Student: The target is annotated as angiotensin-converting enzyme 2 from Epidendroideae.

Target sequence: MSESPASYIRMVQHLIEKCLLHRMNKEECIDALNKHANIKPVITSTVWGELEKENGEFFEAYERERQNQTTEAKAAEKVIEEPARNED

Starting nanobody, numbered sequentially along the chain: QLQLVETGGGLVKPGGSLRLSCVVSGFPFNLLGMAWVRQAPGKELEWVSSISINDGKTYYEDSVKGRFTISTDNAKNTLYLQMSSLKPEDTAVYYCARIGIFSDDLDYWGQGTQVTVSS

Predicted starting complex, target first:
Amino acid sequence: MSESPASYIRMVQHLIEKCLLHRMNKEECIDALNKHANIKPVITSTVWGELEKENGEFFEAYERERQNQTTEAKAAEKVIEEPARNED
Amino acid sequence: QLQLVETGGGLVKPGGSLRLSCVVSGFPFNLLGMAWVRQAPGKELEWVSSISINDGKTYYEDSVKGRFTISTDNAKNTLYLQMSSLKPEDTAVYYCARIGIFSDDLDYWGQGTQVTVSS
């Protein structure tokens, strides 16, 4: 073994944090790490789950922020779509 | 991308006050733990103050306790350091930095702002 399991897990945690800074959800992060860092999905999923257990308040706030962004984006689209049509 | 920009440095006489600002962009500010760090001429980096993401608790290095106050304004995405009773020993470049979510490492830094305390 050329690299310790602890060192590998820290690397995966670091990469997950990078994904969070880009506002990725769990599935997006799993996909990105698989495609760009050749990390098997099961490894990313397992590490993500452990981080959620240890950082529950952060992940709850993170997901709430992501959902607020989605709701605001949908509302903004509706307002722009209605005025831009010039139909009524 | 996360960006941090410090302002508010300058020249001040001993006993004076300054307020440093750090404007943050590229990530929701309410999800960031933040710190102030300084480097005096010829010295190593010194942690000054931090504010915790989870509970908003504040922490101070002993030499600044009672004189400096860290705070935030979430509506402006801004971190502050209010400095009072300034001493020549406080002369340094002051940086704001993000505290890593899963570690205590400071991984994103601003460019720094110079504070000079001199007669």
């Amino acid at each position: 073994m050329s690299e310790s399991p602890a060192s590998y897990i820290r690397m995966v945690q670091h990469l997950i944090e990078k994904c969070l800074l880009h506002r990725m959800n769990k599935e997006e992060c799993i996909d990105a790490l698989n495609k760009h860092a050749n990390i098997k999905p099961v490894i990313t999923s397992t590490v993500w789950g452990e981080l959620e257990k240890e950082n529950g308040e952060f992940f709850e706030a993170y997901e709430r922020e992501r959902q607020n962004q989605t709701t605001e984006a949908k509302a903004a689209e509706k307002v722009i779509e209605e005025p831009a049509r010039n139909e009524d | 991308q996360l960006q941090l920009v410090e302002t508010g440095g300058g020249l001040v006489k001993p006993g004076g006050s300054l307020r440093l600002s750090c404007v943050v962009s590229g990530f929701p500010f309410n999800l960031l733990g933040m710190a102030w760090v300084r480097q005096a001429p010829g010295k190593e980096l010194e942690w000054v103050s931090s504010i915790s993401i989870n509970d908003g608790k504040t922490y101070y290095e002993d030499s600044v306790k009672g004189r400096f106050t860290i705070s935030t304004d979430n509506a402006k995405n801004t971190l502050y350091l209010q400095m009072s009773s300034l001493k020549p020993e406080d002369t340094a470049v002051y940086y704001c930095a993000r505290i890593g979510i899963f570690s205590d490492d400071l991984d994103y830094w601003g460019q720094g702002t110079q504070v000079t305390v001199s007669s």

Tutor: All structures and outcomes here come from computation, not from experiment.

Student: Binder Pro28, in CDR1, rests against target Arg23 and Glu65. Is p.Pro28Asn a favourable change?

Tutor: No, it is predicted to be unfavourable, so the starting design remains the current lead. The variant has no reliable bound structure. Proline's ring may help hold the loop in shape.

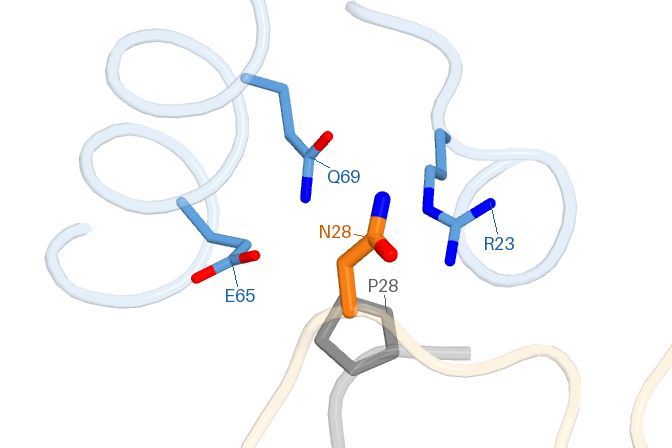
Here p.Pro28Asn is overlaid on the earlier pose near target Arg23 and Glu65, with the old side chain gray, the new orange and target residues blue. Throughout, dashed lines are the polar contacts of just the one model drawn; the discussion ignores those that don't recur across predictions.

Student: Binder Ile101, in CDR3, touches target Glu17 and Phe58, and its backbone hydrogen-bonds to Glu17. Does p.Ile101Thr weaken binding?

Tutor: No, predicted binding is about the same, and the change is not kept. Threonine retains the backbone bond and Phe58 contact, while trading packing against Glu17 for another hydrogen bond, apparently an even exchange.

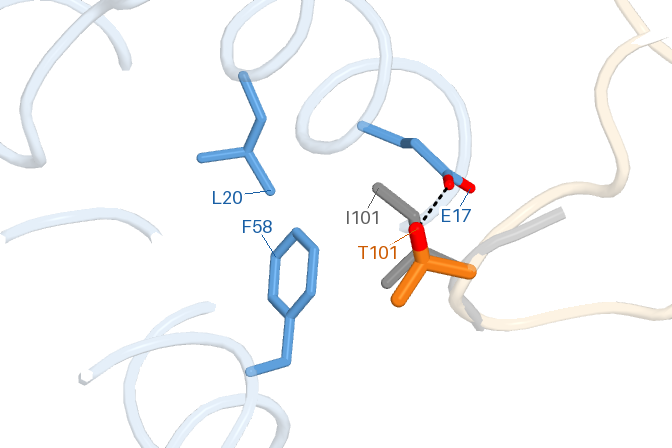
The change p.Ile101Thr appears beside target Glu17, Leu20 and Phe58.

Student: Binder Phe27 contacts target Leu20, Leu21 and Tyr62; binder Leu31 meets target Ala61, Tyr62 and Glu65; binder Tyr108 touches target Leu21. Do p.Phe27Leu, p.Leu31Thr and p.Tyr108Val together improve binding, or are they a liability?

Tutor: They are a large predicted liability and are dropped. No dependable pose emerges. All three side chains shrink, which may cost hydrophobic contact, but none can be singled out.

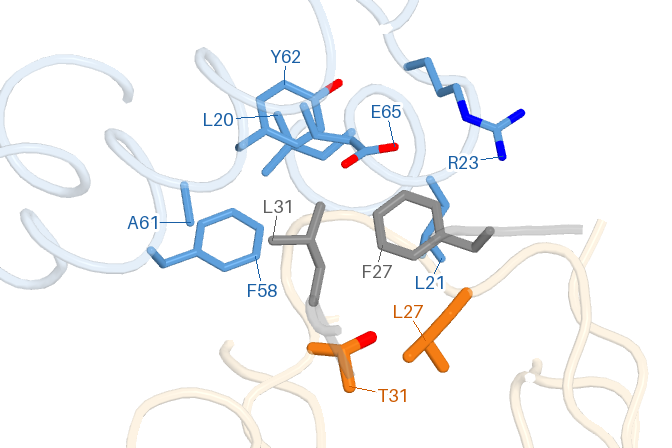
The earlier pose carries p.Leu31Thr and p.Phe27Leu near target Leu20, Leu21 and Tyr62.

Student: What's the likely effect of p.Phe27Tyr, on that CDR1 ring against target Leu20, Leu21 and Tyr62?

Tutor: A gain in binding is predicted, and this variant becomes the current lead. Tyrosine loses the Tyr62 contact but keeps both leucines and hydrogen-bonds to the Leu20 backbone. Its hydroxyl probably anchors the ring. Binder Asn30 also gains packing and a hydrogen bond with target Glu65.

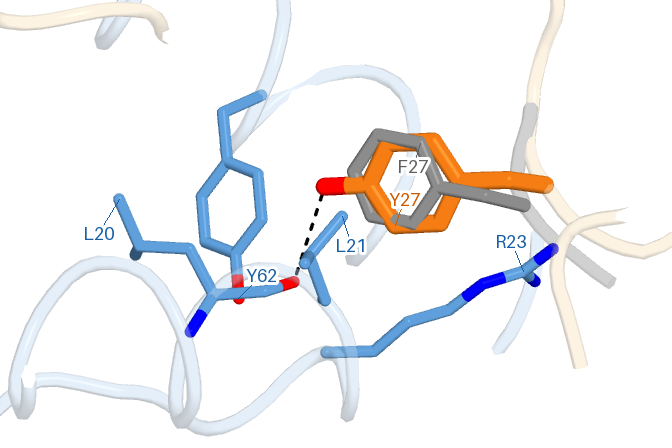
Target Leu20, Leu21, Arg23 and Tyr62 are drawn around p.Phe27Tyr.

Student: How would you classify p.Tyr27Val, which replaces the ring lying on target Leu20 and Leu21: binding increased, decreased or unchanged?

Tutor: Sharply decreased in the prediction, so Tyr27 stays. The new contacts are uncertain, but valine lacks the hydroxyl and is probably too short to cover both leucines.

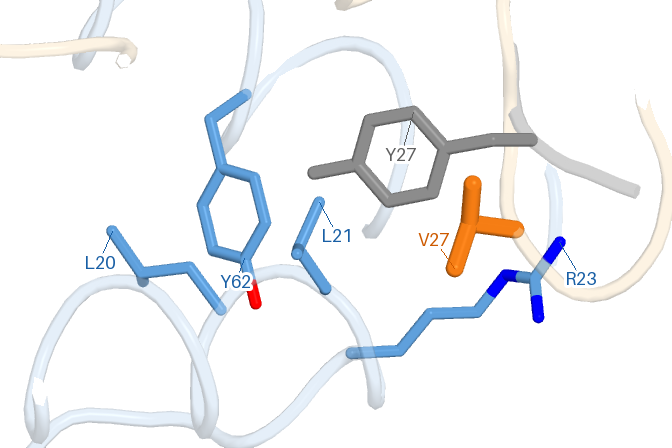
The change p.Tyr27Val appears with target Leu20 and Leu21.

Student: Binder Arg98 forms a salt bridge with target Glu17, binder Asp107 sits near that same negative charge, and binder Arg98 and Tyr108 touch target Leu21. Do p.Arg98Lys, p.Asp107Lys and p.Tyr108Phe together leave binding unchanged?

Tutor: No, computed binding drops steeply, and the current lead stands. Removing a repulsion between like charges sounds helpful, but without a trustworthy pose, contacts cannot explain the loss or assign it to one change.

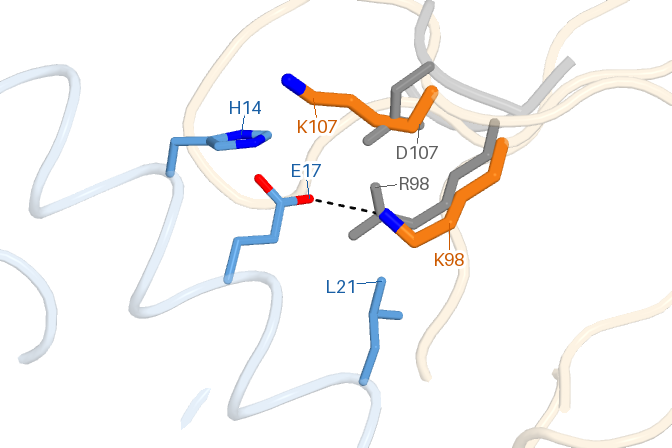
Target His14, Glu17 and Leu21 accompany p.Arg98Lys and p.Asp107Lys.

Student: Binder Leu31 now lies against target Phe58, Ala61, Tyr62 and Glu65. Is p.Leu31Gln favourable?

Tutor: No, it is predicted to be strongly unfavourable, and leucine stays. The binder cannot be placed reliably. This largely nonpolar helical patch probably offers glutamine's amide little in return for shedding water.

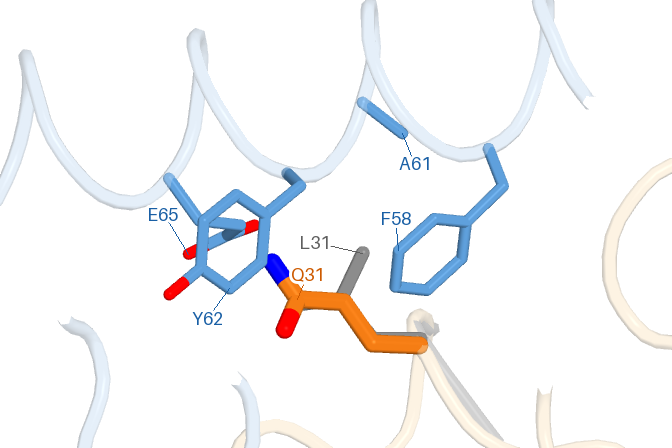
The earlier pose shows p.Leu31Gln among target Phe58, Ala61, Tyr62 and Glu65.

Student: Does p.Arg98Lys alone, replacing the arginine that pairs with target Glu17 and touches Leu21, make a weaker binder?

Tutor: No, modelled binding is essentially unchanged, and the current lead keeps arginine. Lysine preserves the salt bridge but loses Leu21, while binder Ile101 picks up target Leu20. Either positive side chain seems to serve, so this change alone does not account for the earlier triple variant's loss.

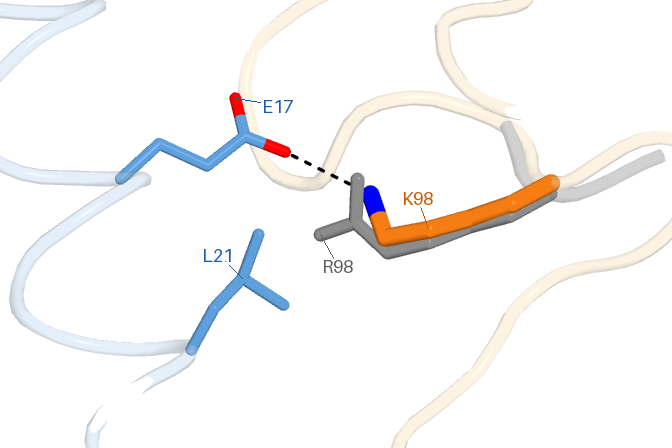
The change p.Arg98Lys is shown with target Glu17 and Leu21.

Student: At that same arginine beside target Glu17 and Leu21, is p.Arg98Tyr an improvement or a liability?

Tutor: A severe liability by prediction, and it is discarded. No convincing complex emerges. Since lysine is tolerated, losing the positive charge opposite Glu17 is a plausible cause, though the ring may also fit poorly.

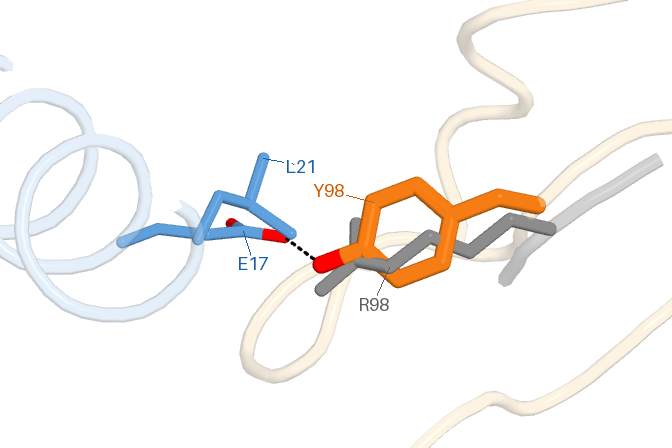
Target Glu17 and Leu21 are drawn beside p.Arg98Tyr.

Student: Binder Tyr27 covers target Leu20 and Leu21 and bonds to the Leu20 backbone. What's the likely effect of p.Tyr27Ile?

Tutor: A large loss in predicted binding, so tyrosine remains. The pose is unresolved. As with valine, a branched hydrophobic side chain seems a poor substitute for a long aromatic one.

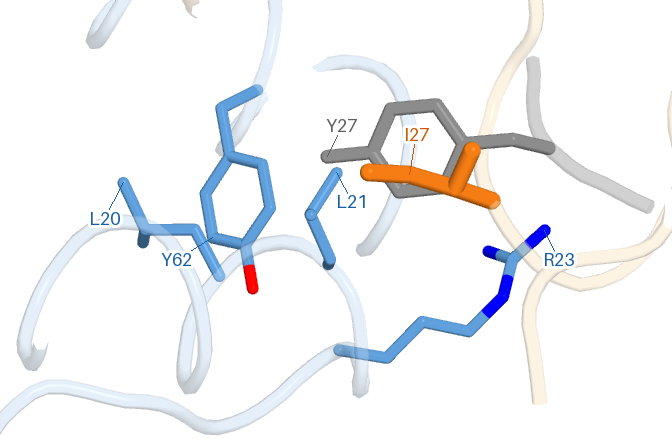
This view shows p.Tyr27Ile with target Leu20 and Leu21.

Student: Binder Pro28 still touches target Arg23 and Glu65. Is binding increased, decreased or unchanged with p.Pro28Tyr?

Tutor: Greatly decreased, as computed, and the change is set aside. Its contacts cannot be established; tyrosine may be too bulky here, or may leave the loop less constrained.

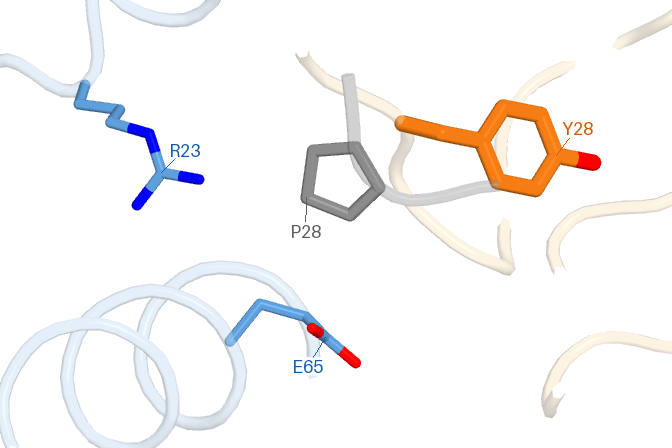
The change p.Pro28Tyr appears near target Arg23 and Glu65.

Student: Does p.Pro28Ala, at the same contact with target Arg23 and Glu65, leave binding unchanged?

Tutor: No, predicted binding falls a long way, again without a reliable structure, and proline stays. Small, polar and aromatic replacements all lose, suggesting that proline's restraint on the backbone matters more than size.

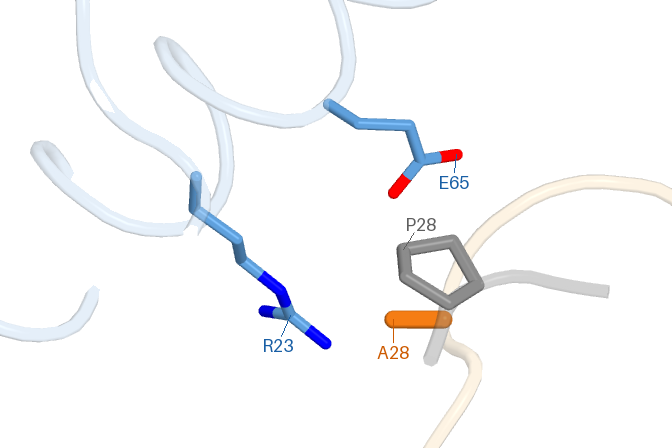
Here p.Pro28Ala is laid onto the earlier pose beside target Arg23 and Glu65.

Student: Binder Phe102, in CDR3, nestles among target Glu17, Leu20, Leu51, Asn55 and Phe59. Is p.Phe102Tyr favourable?

Tutor: No, the prediction is very unfavourable, so phenylalanine is retained. The variant's placement is uncertain, but this mostly hydrophobic pocket may lack room or a partner for a hydroxyl. At binder position 27, the same substitution finds a backbone partner.

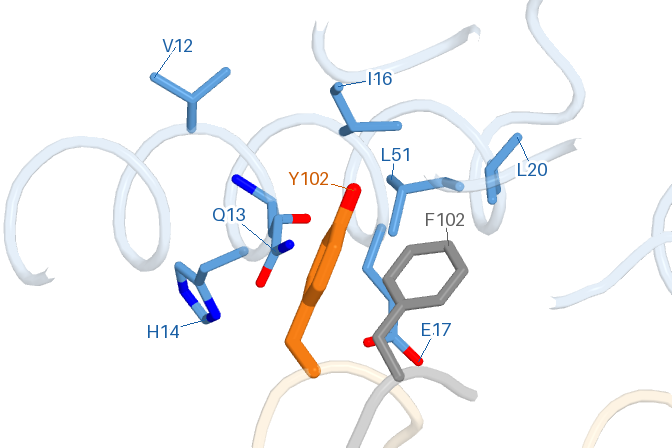
The earlier pose shows p.Phe102Tyr amid target Ile16, Glu17, Leu20 and Leu51.

Student: Binder Gly100 only grazes target Glu17, and binder Asp55 and Asp105 make no lasting contact. Do p.Asp55Asn, p.Gly100Met and p.Asp105Glu together make a weaker binder?

Tutor: No, a stronger one is predicted, and all three enter the current lead. Met100 lies against target His14 and Glu17, while Asn55 and Glu105 make no consistent contact. Target Glu17 also gains packing from binder Arg98 and a hydrogen bond from the backbone of binder Phe102. Methionine may fill unused space, but no variant separates the three contributions.

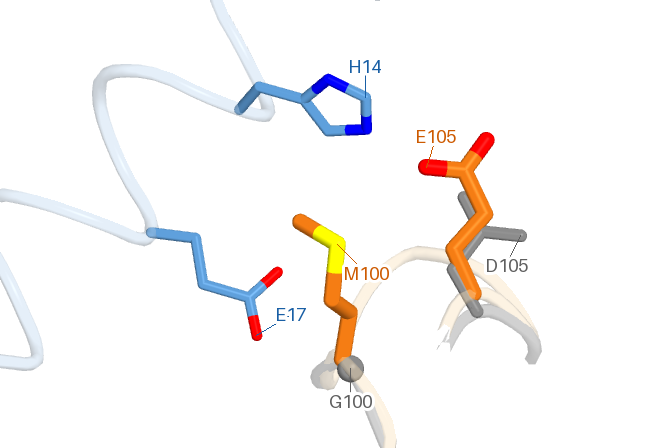
Target His14 and Glu17 are shown with p.Gly100Met and p.Asp105Glu.

Student: Binder Gly26 brushes target Arg23, binder Ile53 touches target Phe58, and binder Phe102 occupies the pocket by target Leu20, Leu51 and Phe59. Do p.Gly26Lys, p.Ile53Leu and p.Phe102Ile improve binding, or are they a liability?

Tutor: Together they are a major predicted liability, and none is kept. There is no dependable complex to inspect. Isoleucine may underfill the pocket, although either other change could contribute.

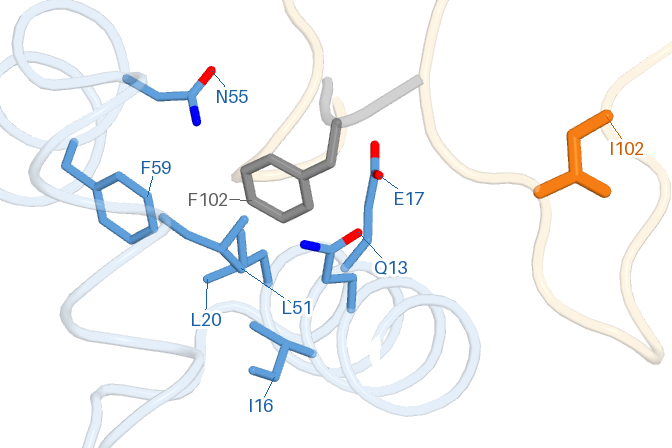
Here p.Phe102Ile is overlaid on the earlier pose near target Leu20, Leu51 and Phe59.

Student: Binder Asn30 hydrogen-bonds to target Glu65. What's the likely effect of p.Asn30Ser?

Tutor: No real change in binding is expected, and asparagine stays. Serine also bonds to Glu65, so either small polar side chain appears adequate.

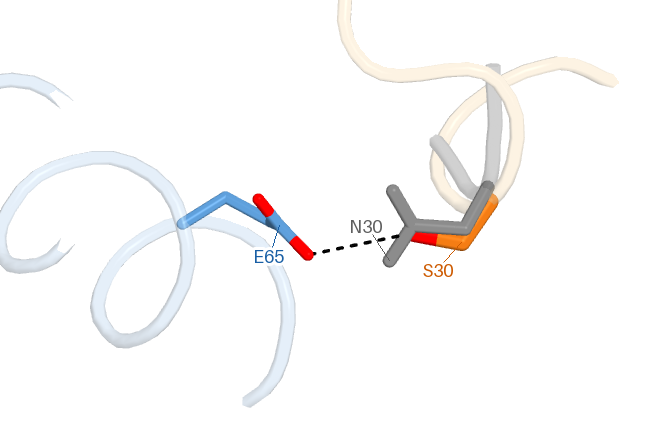
The change p.Asn30Ser is drawn with target Glu65.

Student: Binder Ser103, in CDR3, has no persistent contact with the target. Would you class binding with p.Ser103Thr as increased, decreased or unchanged?

Tutor: Greatly increased in the prediction, making this the current lead. Thr103 settles against target Gln13 and His14, and its backbone hydrogen-bonds to target Arg10. The added methyl group may help seat the loop along that helix.

Contacts shift elsewhere too: binder Tyr27, Met100 and Phe102 now reach target Arg23, Lys18 and Phe58, respectively. Binder Pro28 leaves target Arg23, binder Ile53 leaves target Phe58, and binder Asn30 loses its bond to target Glu65.

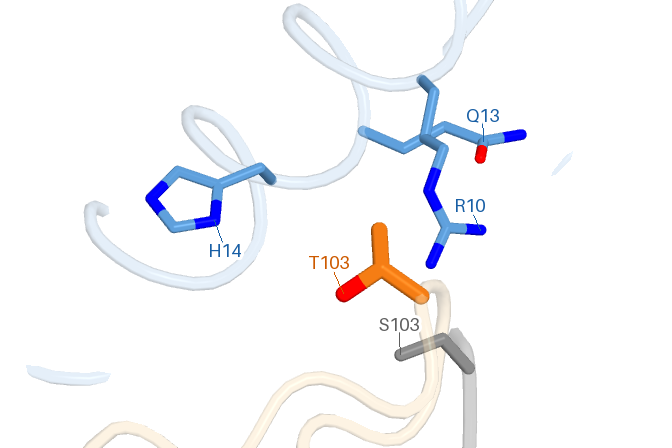
Target Arg10, Gln13 and His14 appear around p.Ser103Thr.

Student: Which design comes out best overall?

Tutor: The one carrying p.Phe27Tyr, p.Asp55Asn, p.Gly100Met, p.Ser103Thr and p.Asp105Glu. It is predicted to bind far better than the start, with a confidently modelled interface.

Final sequence: QLQLVETGGGLVKPGGSLRLSCVVSGYPFNLLGMAWVRQAPGKELEWVSSISINNGKTYYEDSVKGRFTISTDNAKNTLYLQMSSLKPEDTAVYYCARIMIFTDELDYWGQGTQVTVSS

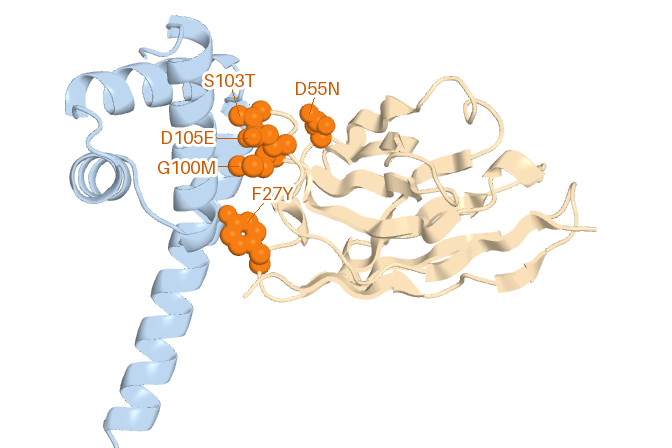
The whole final complex shows the target in pale blue and the binder in pale orange, with side chains that differ from the start as orange spheres.

Student: What does this target want from a binder?

Tutor: In the binder's CDR1, the predictions favour tyrosine at 27, covering target Leu20 and Leu21 and bonding to the backbone, proline at 28, and hydrophobic leucine at 31 against target Phe58 and Tyr62.

In CDR3, they favour a positive charge at 98 facing target Glu17, which also bonds to the binder backbone at 101 and 102. They prefer phenylalanine at 102 in the hydrophobic pocket and threonine at 103 against target Gln13 and His14. Binder Met100 and Glu105 meet target His14, binder Asp107 pairs with target Lys18, and binder Tyr108 touches target Leu21, though their individual value is untested.

The predictions tolerate serine at binder position 30, lysine at 98 and threonine at 101. They argue against small aliphatic residues at 27, replacing Pro28, a polar side chain at 31, an uncharged ring at 98 and a hydroxyl on the ring at 102.